The surface that the binder covered was a largely nonpolar patch on a bacterial thioredoxin-like fold domain-containing protein. It took in the end of one helix, the loop after it, a face of the last helix and the tail of the chain.

The target had this sequence: MTIEVFGPGCQRCQATLRAVQEAVRMVAIEANVTEIHDPKEMAKAQVMFTPAVRINGEVKCTGRVPQAIEVTTWLATAAAATEF

The helical minibinder began as: SKSLKDLLKELKELLDRFKDLLERRGKEPISEKDIAKLAREAIKFFRAIKKAVKKNSKKLSPKEKKKIKKEAKELFKKAIEAYQKIVELFAKDD

Modelled complex:
């Protein structure tokens, strides 16, 4: 499972990364969490507002910091969709 | 080791626990961490079903594997939908 956090590395981006990491711990899954700072990669992903979270190539939110519990719903959904 | 039928039953029972929480929701019944624990259990059972299907591939026809995977996916989807509703209710209270 691949989780990407888009943004320039500001405080909101760091809060998003922490929420994602907490959600991964809460559901105890294996995931690769990476930050994407490159504007070219943001344009390719059609990310217009940061912070943004993309899971297995699907953008889940933009322009806000998600709650960790909310991220757990995205992780659970992704675990079902891609691992069969 | 648990059978595929047993694992599916456990996932369905977990779904019923999510539904019971939705029906009995009060103002302060359950912590966010307790809810996340139930989601973790659902993912664990789903993955165990996947592993068991792989280990029993010699004993299962392709049709049987497809049916079990479809049933597991349907049960898991329902559990996650119930989980999402509980999360939405907590978000409204905050």
């Amino acid at each position: 499972m691949t989780i990407e956090v888009f943004g320039p590395g500001c405080q909101r981006c760091q809060a998003t990364l922490r929420a994602v990491q907490e959600a991964v711990r809460m559901v105890a899954i294996e995931a690769n969490v990476t930050e994407i700072h490159d504007p070219k990669e943001m344009a390719k992903a059609q990310v217009m507002f940061t912070p943004a979270v993309r899971i297995n190539g699907e953008v889940k939110c933009t322009g806000r910091v998600p709650q960790a519990i909310e991220v757990t719903t995205w992780l659970a959904t992704a675990a079902a969709a891609t691992e069969f | 080791s648990k059978s595929l039928k047993d694992l599916l039953k456990e996932l369905k029972e977990l779904l019923d626990r999510f539904k019971d929480l939705l029906e009995r929701r009060g103002k302060e019944p359950i912590s966010e961490k307790d809810i996340a624990k139930l989601a973790r259990e659902a993912i664990k059972f789903f993955r165990a079903i996947k592993k068991a299907v792989k280990k029993n591939s010699k004993k299962l026809s392709p049709k049987e594997k497809k049916k079990i995977k479809k049933e597991a996916k349907e049960l898991f989807k329902k559990a996650i939908e119930a989980y999402q509703k509980i999360v939405e209710l907590f978000a409204k209270d905050d």

At the outset, the binder's second helix lay across target residues M26 to I29, its third followed the target helix from I69 to A80, and both met the target's terminal F84. The structures were models, and computation, rather than experiment, decided whether each mutation helped, hurt or left binding unchanged. Each mutant was built on and compared with the template, meaning the best design up to that point.

We began with E88D, which was predicted to be tolerated. This position on the binder's third helix made no lasting contact with the target as either glutamate or aspartate. The template stayed as it was.

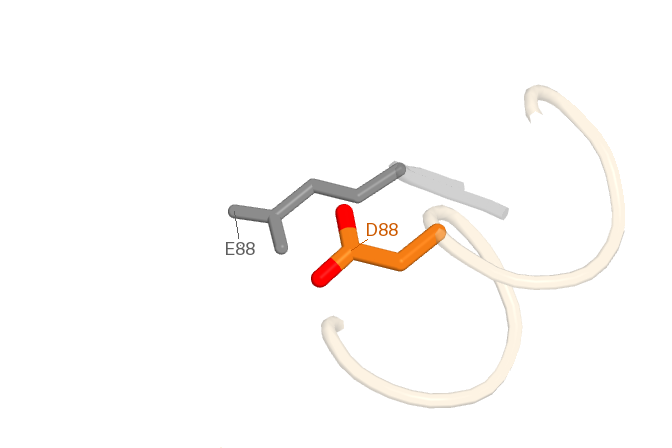
The E88D site, with no target residue near enough to draw; in the close-ups, old side chains are gray, new ones orange and target residues blue. In every panel, a dashed line is a polar contact in that particular model; the text follows the consensus of the predictions, so the two can differ.

K50D/Y83V/V87L was disfavored by the calculation. In the template, binder K50 rested against target F84, Y83 hydrogen-bonded to target T72 and lay against T73, and V87 touched target I69 and T73. The mutant could not be placed reliably on the target, so its contacts were unknown. Losing the tyrosine's ring and hydroxyl was a plausible cause, but the three mutations could not be separated.

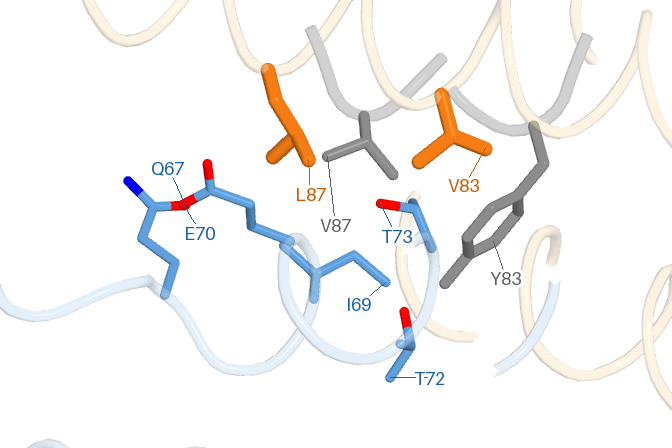
Y83V and V87L beside target Q67, I69, E70, T72 and T73.

With A39L, the modelled interaction got stronger. Alanine at this position on the second helix had not reached the target, whereas leucine met target V27, T72 and A76. It probably filled spare room between the two target helices, where a branched, nonpolar side chain could bury surface. This mutant became the template.

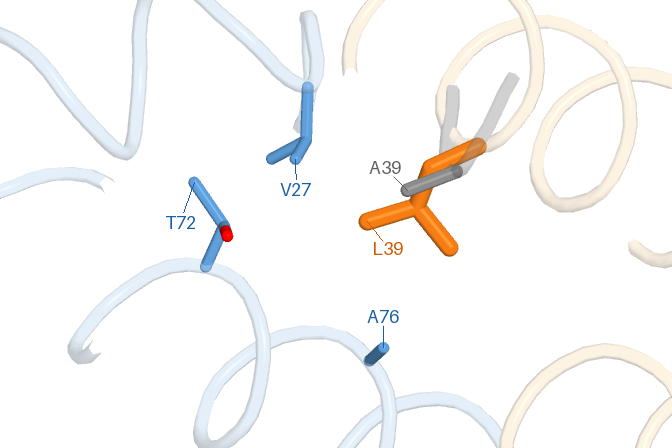
A39L with target V27, T72 and A76.

A91M was predicted to be advantageous. Near the end of the third helix, alanine had made no steady contact, but the longer methionine lay against target E70, presumably along the nonpolar stem of that side chain. Binder I43 lost touch with target V27, yet the added reach seemed to outweigh this. M91 was carried forward.

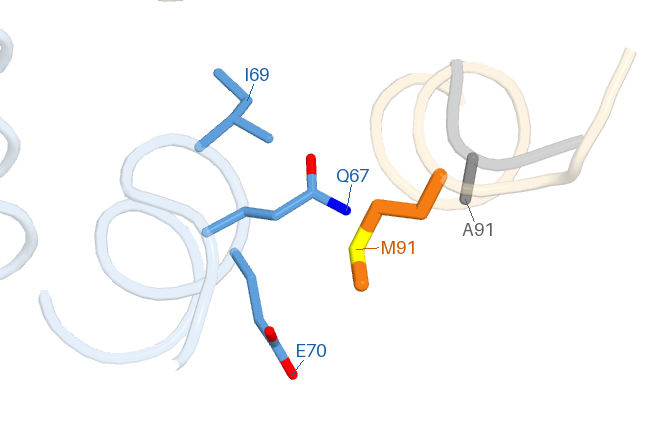
A91M near target Q67, I69 and E70.

For E32Y/K37E/F90A, the modelled interaction got weaker. Binder position 32, on the second helix, touched target I69 both before and after, while positions 37 and 90 had no lasting target contact in either form. The contacts did not explain the decline, and the template was kept.

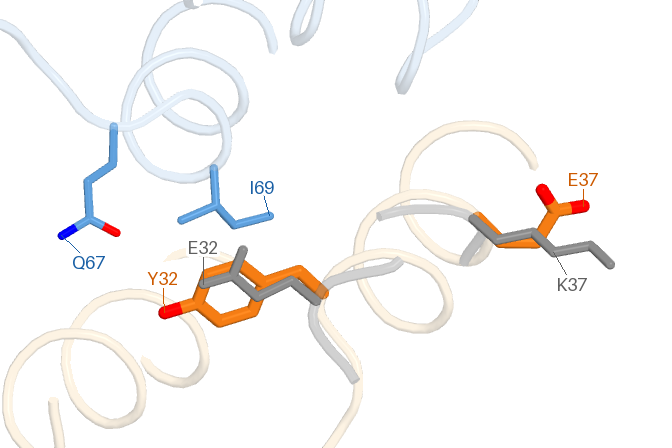
E32Y and K37E, shown with target Q67 and I69.

R40E/F46I/A72R was predicted to be severely damaging. On the second helix, glutamate 40 stayed against target V27 and A28 but lacked the arginine's hydrogen bond to the backbone of target M26. Binder F46 and A72 had both touched target F84; now isoleucine met target E83 instead, and arginine only grazed E83.

Binder I49 and K50 also lost F84, although F76 picked it up, and R47 lost target I29. Disruption around the target's terminal ring may have mattered, but no single mutation could be blamed.

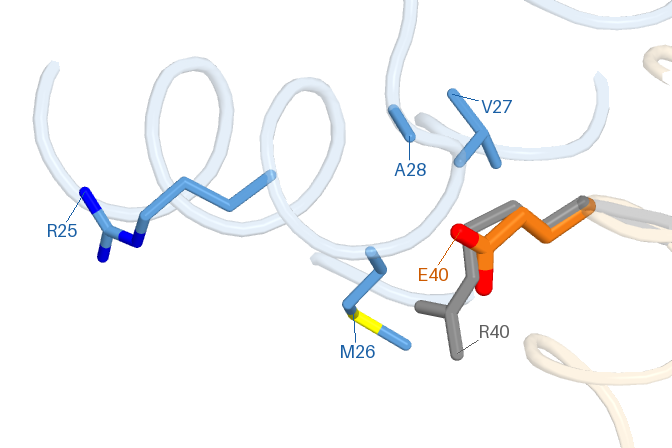
R40E alongside target R25, M26, V27 and A28.

E32Y on its own was disfavored. Tyrosine kept the contact with target I69 and added one with M26, while binder R47 came away from target I29. So touching more of the target locally did not ensure a better design, and this mutation could have contributed to the decline of the earlier mutant that carried it.

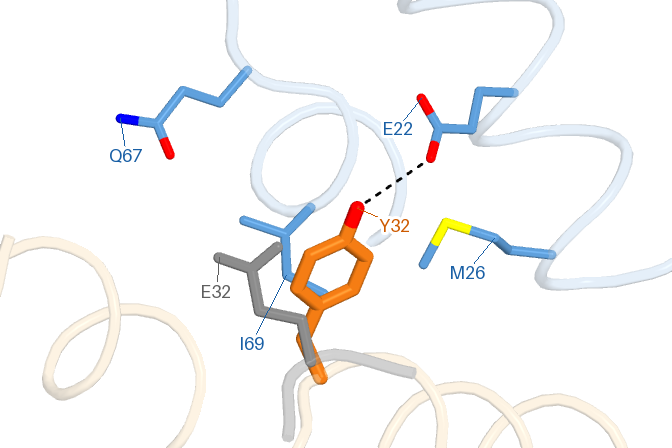
E32Y among target E22, M26, Q67 and I69.

The calculation favored R25V/K50Q/D93K. Binder positions 25, in a loop, and 93, at the end of the third helix, had no steady target contact before or after. Glutamine 50 remained against target F84 but gave up the lysine's hydrogen bond to the backbone of target T82.

Elsewhere, binder I43 gained target A79 and F90 gained target I69, while R47 lost target I29. A subtle resettling toward nonpolar contacts may have helped, though the credit belonged to the set as a whole. All three mutations entered the template.

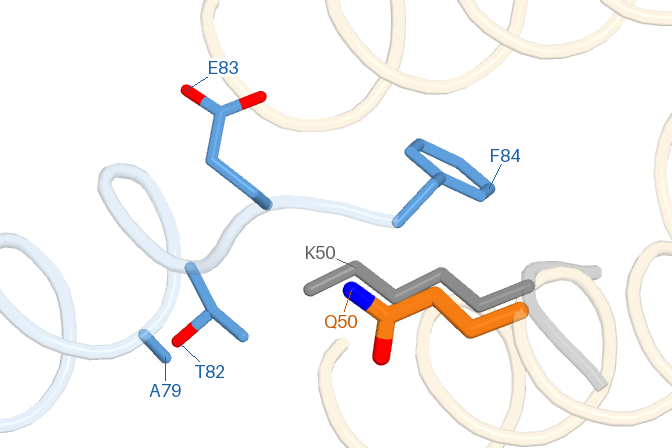
K50Q with target A79, T82, E83 and F84.

On this new template, E32Y weakened the modelled interaction. Tyrosine again touched target M26 and I69, and this time binder F90 lost its contact with I69. The lost contact differed between the two templates, so my inference is only that a bulky ring here disturbed the fit of the surrounding interface.

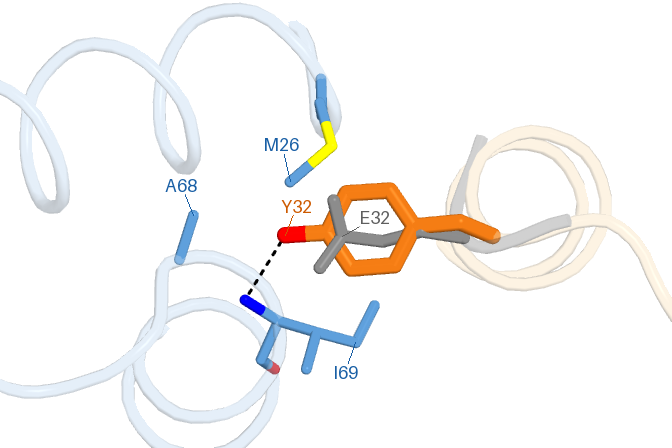
E32Y on the updated template, with target M26, A68 and I69.

E32S left predicted binding about the same. Serine touched target I69 just as glutamate had, suggesting that neither the negative charge nor the length was needed. The template retained E32.

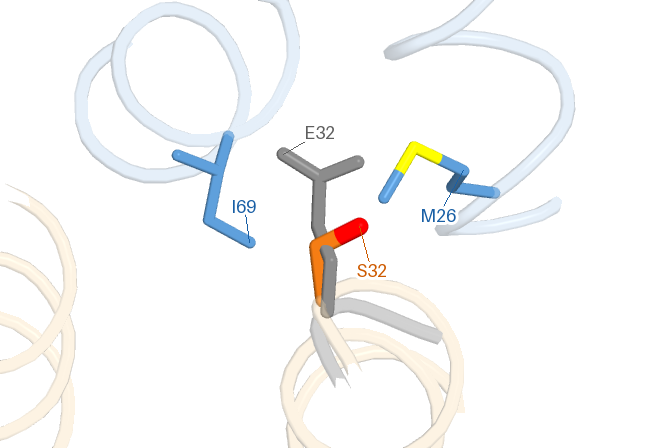
E32S next to target M26 and I69.

The calculation was indifferent to L60M. This binder loop position made no lasting target contact with either nonpolar side chain, and the mutation was not kept.

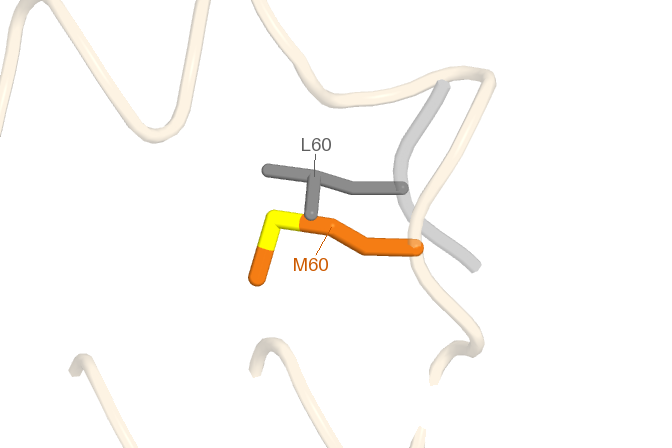
The L60M site, with no target residue close enough to appear.

R40Y/I43V/I80L made the modelled interaction much weaker. Tyrosine 40 preserved the contacts with target V27 and A28, and leucine 80, on the third helix, preserved the one with target A76. On the second helix, however, I43 had bridged target V27, I29 and A79, and the shorter valine reached only I29. A gap in the nonpolar center was a reasonable explanation, although the lost charge at 40 or the altered shape at 80 could also have contributed.

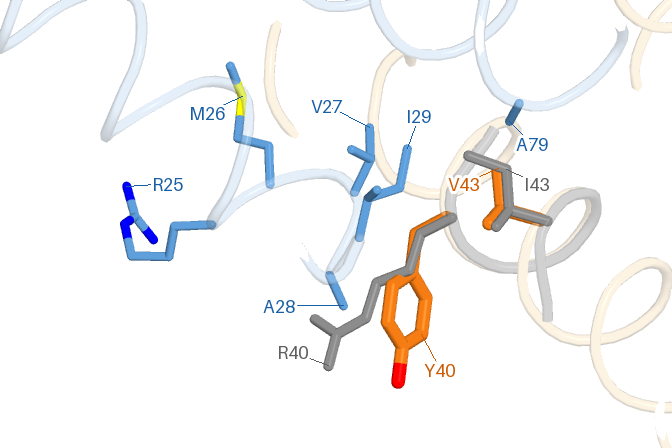
R40Y and I43V facing target R25 through I29 and A79.

A72Y was strongly disfavored by the calculation. On the third helix, alanine had only brushed target F84. Tyrosine lay against that ring and hydrogen-bonded to the backbone of target A80, but binder F46, I49 and K73 all lost their hold on F84. The small alanine apparently left room for the target's ring to nestle among its neighbors. That reading also fitted the earlier mutant containing the large A72R.

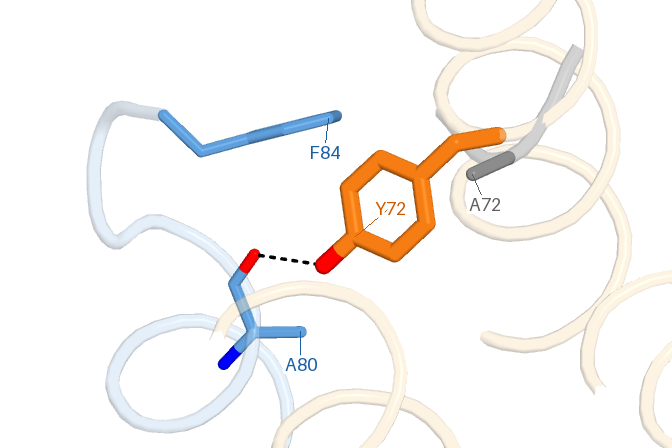
A72Y with target A80 and F84, the old binder superimposed on the new pose.

E32Q was predicted to be tolerated, and the template did not change. Glutamine touched target M26 and I69, as tyrosine had, but without the penalty. This pointed to the ring's bulk or rigidity, rather than the M26 contact or the lost charge, as tyrosine's likely problem.

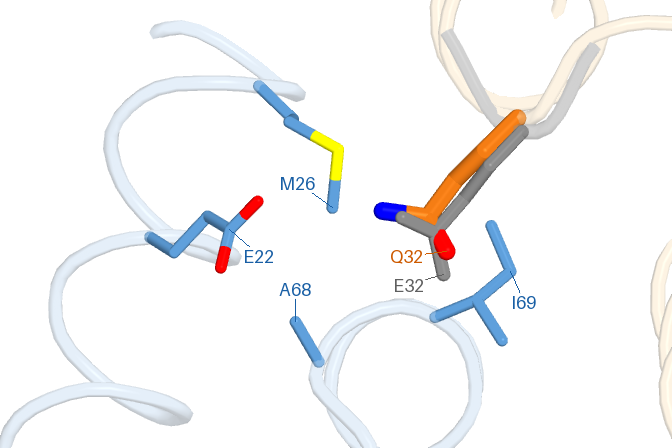
E32Q among target E22, M26, A68 and I69.

With R40K, the modelled interaction held roughly steady. Lysine lay along target V27 and A28 as arginine had, although binder I43 slipped off target I29. A long, flexible, positively charged side chain seemed adequate in either form, and R40 stayed.

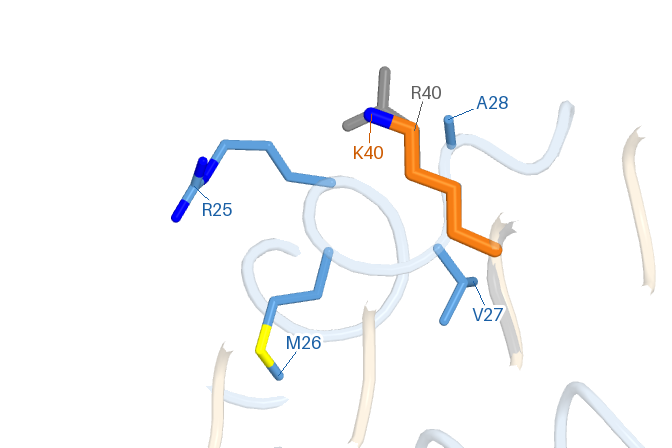
R40K beside target R25, M26, V27 and A28.

K54R was neutral in the calculation. Lysine at this second-helix position had no steady target contact; arginine skimmed target E83 and F84, while binder I49 lost F84. These peripheral shifts brought no net benefit, and K54 remained.

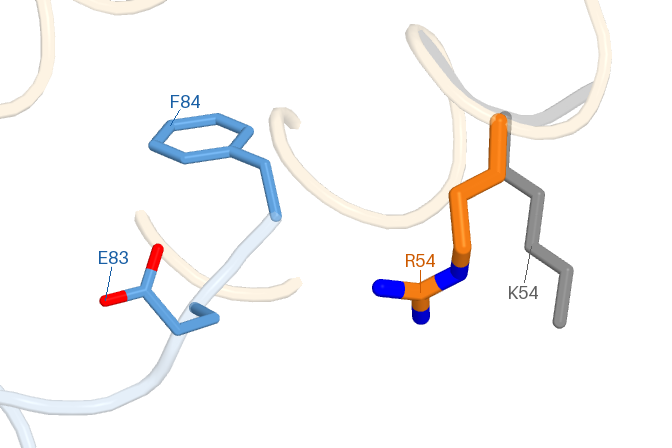
K54R near target E83 and F84.

The best design overall therefore carried R25V/A39L/K50Q/A91M/D93K. It was strongly favored over the starting binder, and its interface was predicted with confidence.

Its sequence was: SKSLKDLLKELKELLDRFKDLLERVGKEPISEKDIAKLLREAIKFFRAIQKAVKKNSKKLSPKEKKKIKKEAKELFKKAIEAYQKIVELFMKKD

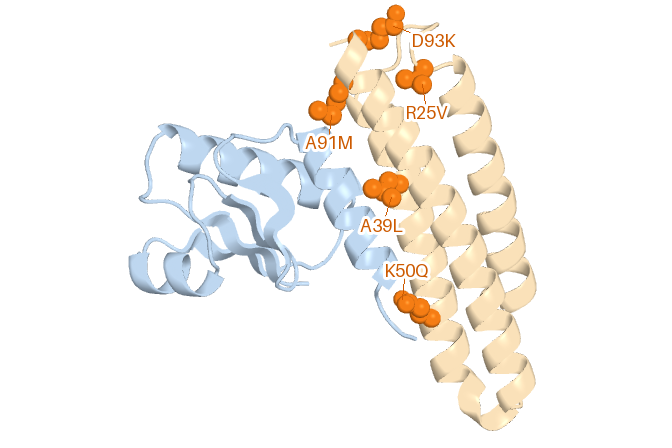
The final complex, with the target pale blue, the binder pale orange and the side chains that differ from the start as orange spheres.

So what did this target want? The predictions favored a well-filled nonpolar center, with binder L39 against target V27, T72 and A76, and I43 spanning V27, I29 and A79. Along the target's last helix, binder F76, I80 and V87 supplied nonpolar contacts, Y83 and Q84 hydrogen-bonded to target T72 and T77, and F90 and the long M91 covered the I69 end. At the other end, binder F46, I49, Q50, V53, K69 and K73 surrounded target F84, with K73 also forming a salt bridge to target E83.

The predictions also favored a small residue at binder position 72, accepted glutamate, serine or glutamine at 32, and allowed arginine or lysine at 40. The clearest thing to avoid was tyrosine at 72 or 32. Shrinking I43 or Y83, or replacing F46, also looked risky, though those changes were only tested in combination. Added bulk was favored where it reached unoccupied target surface, and disfavored where it appeared to crowd a fit that already worked.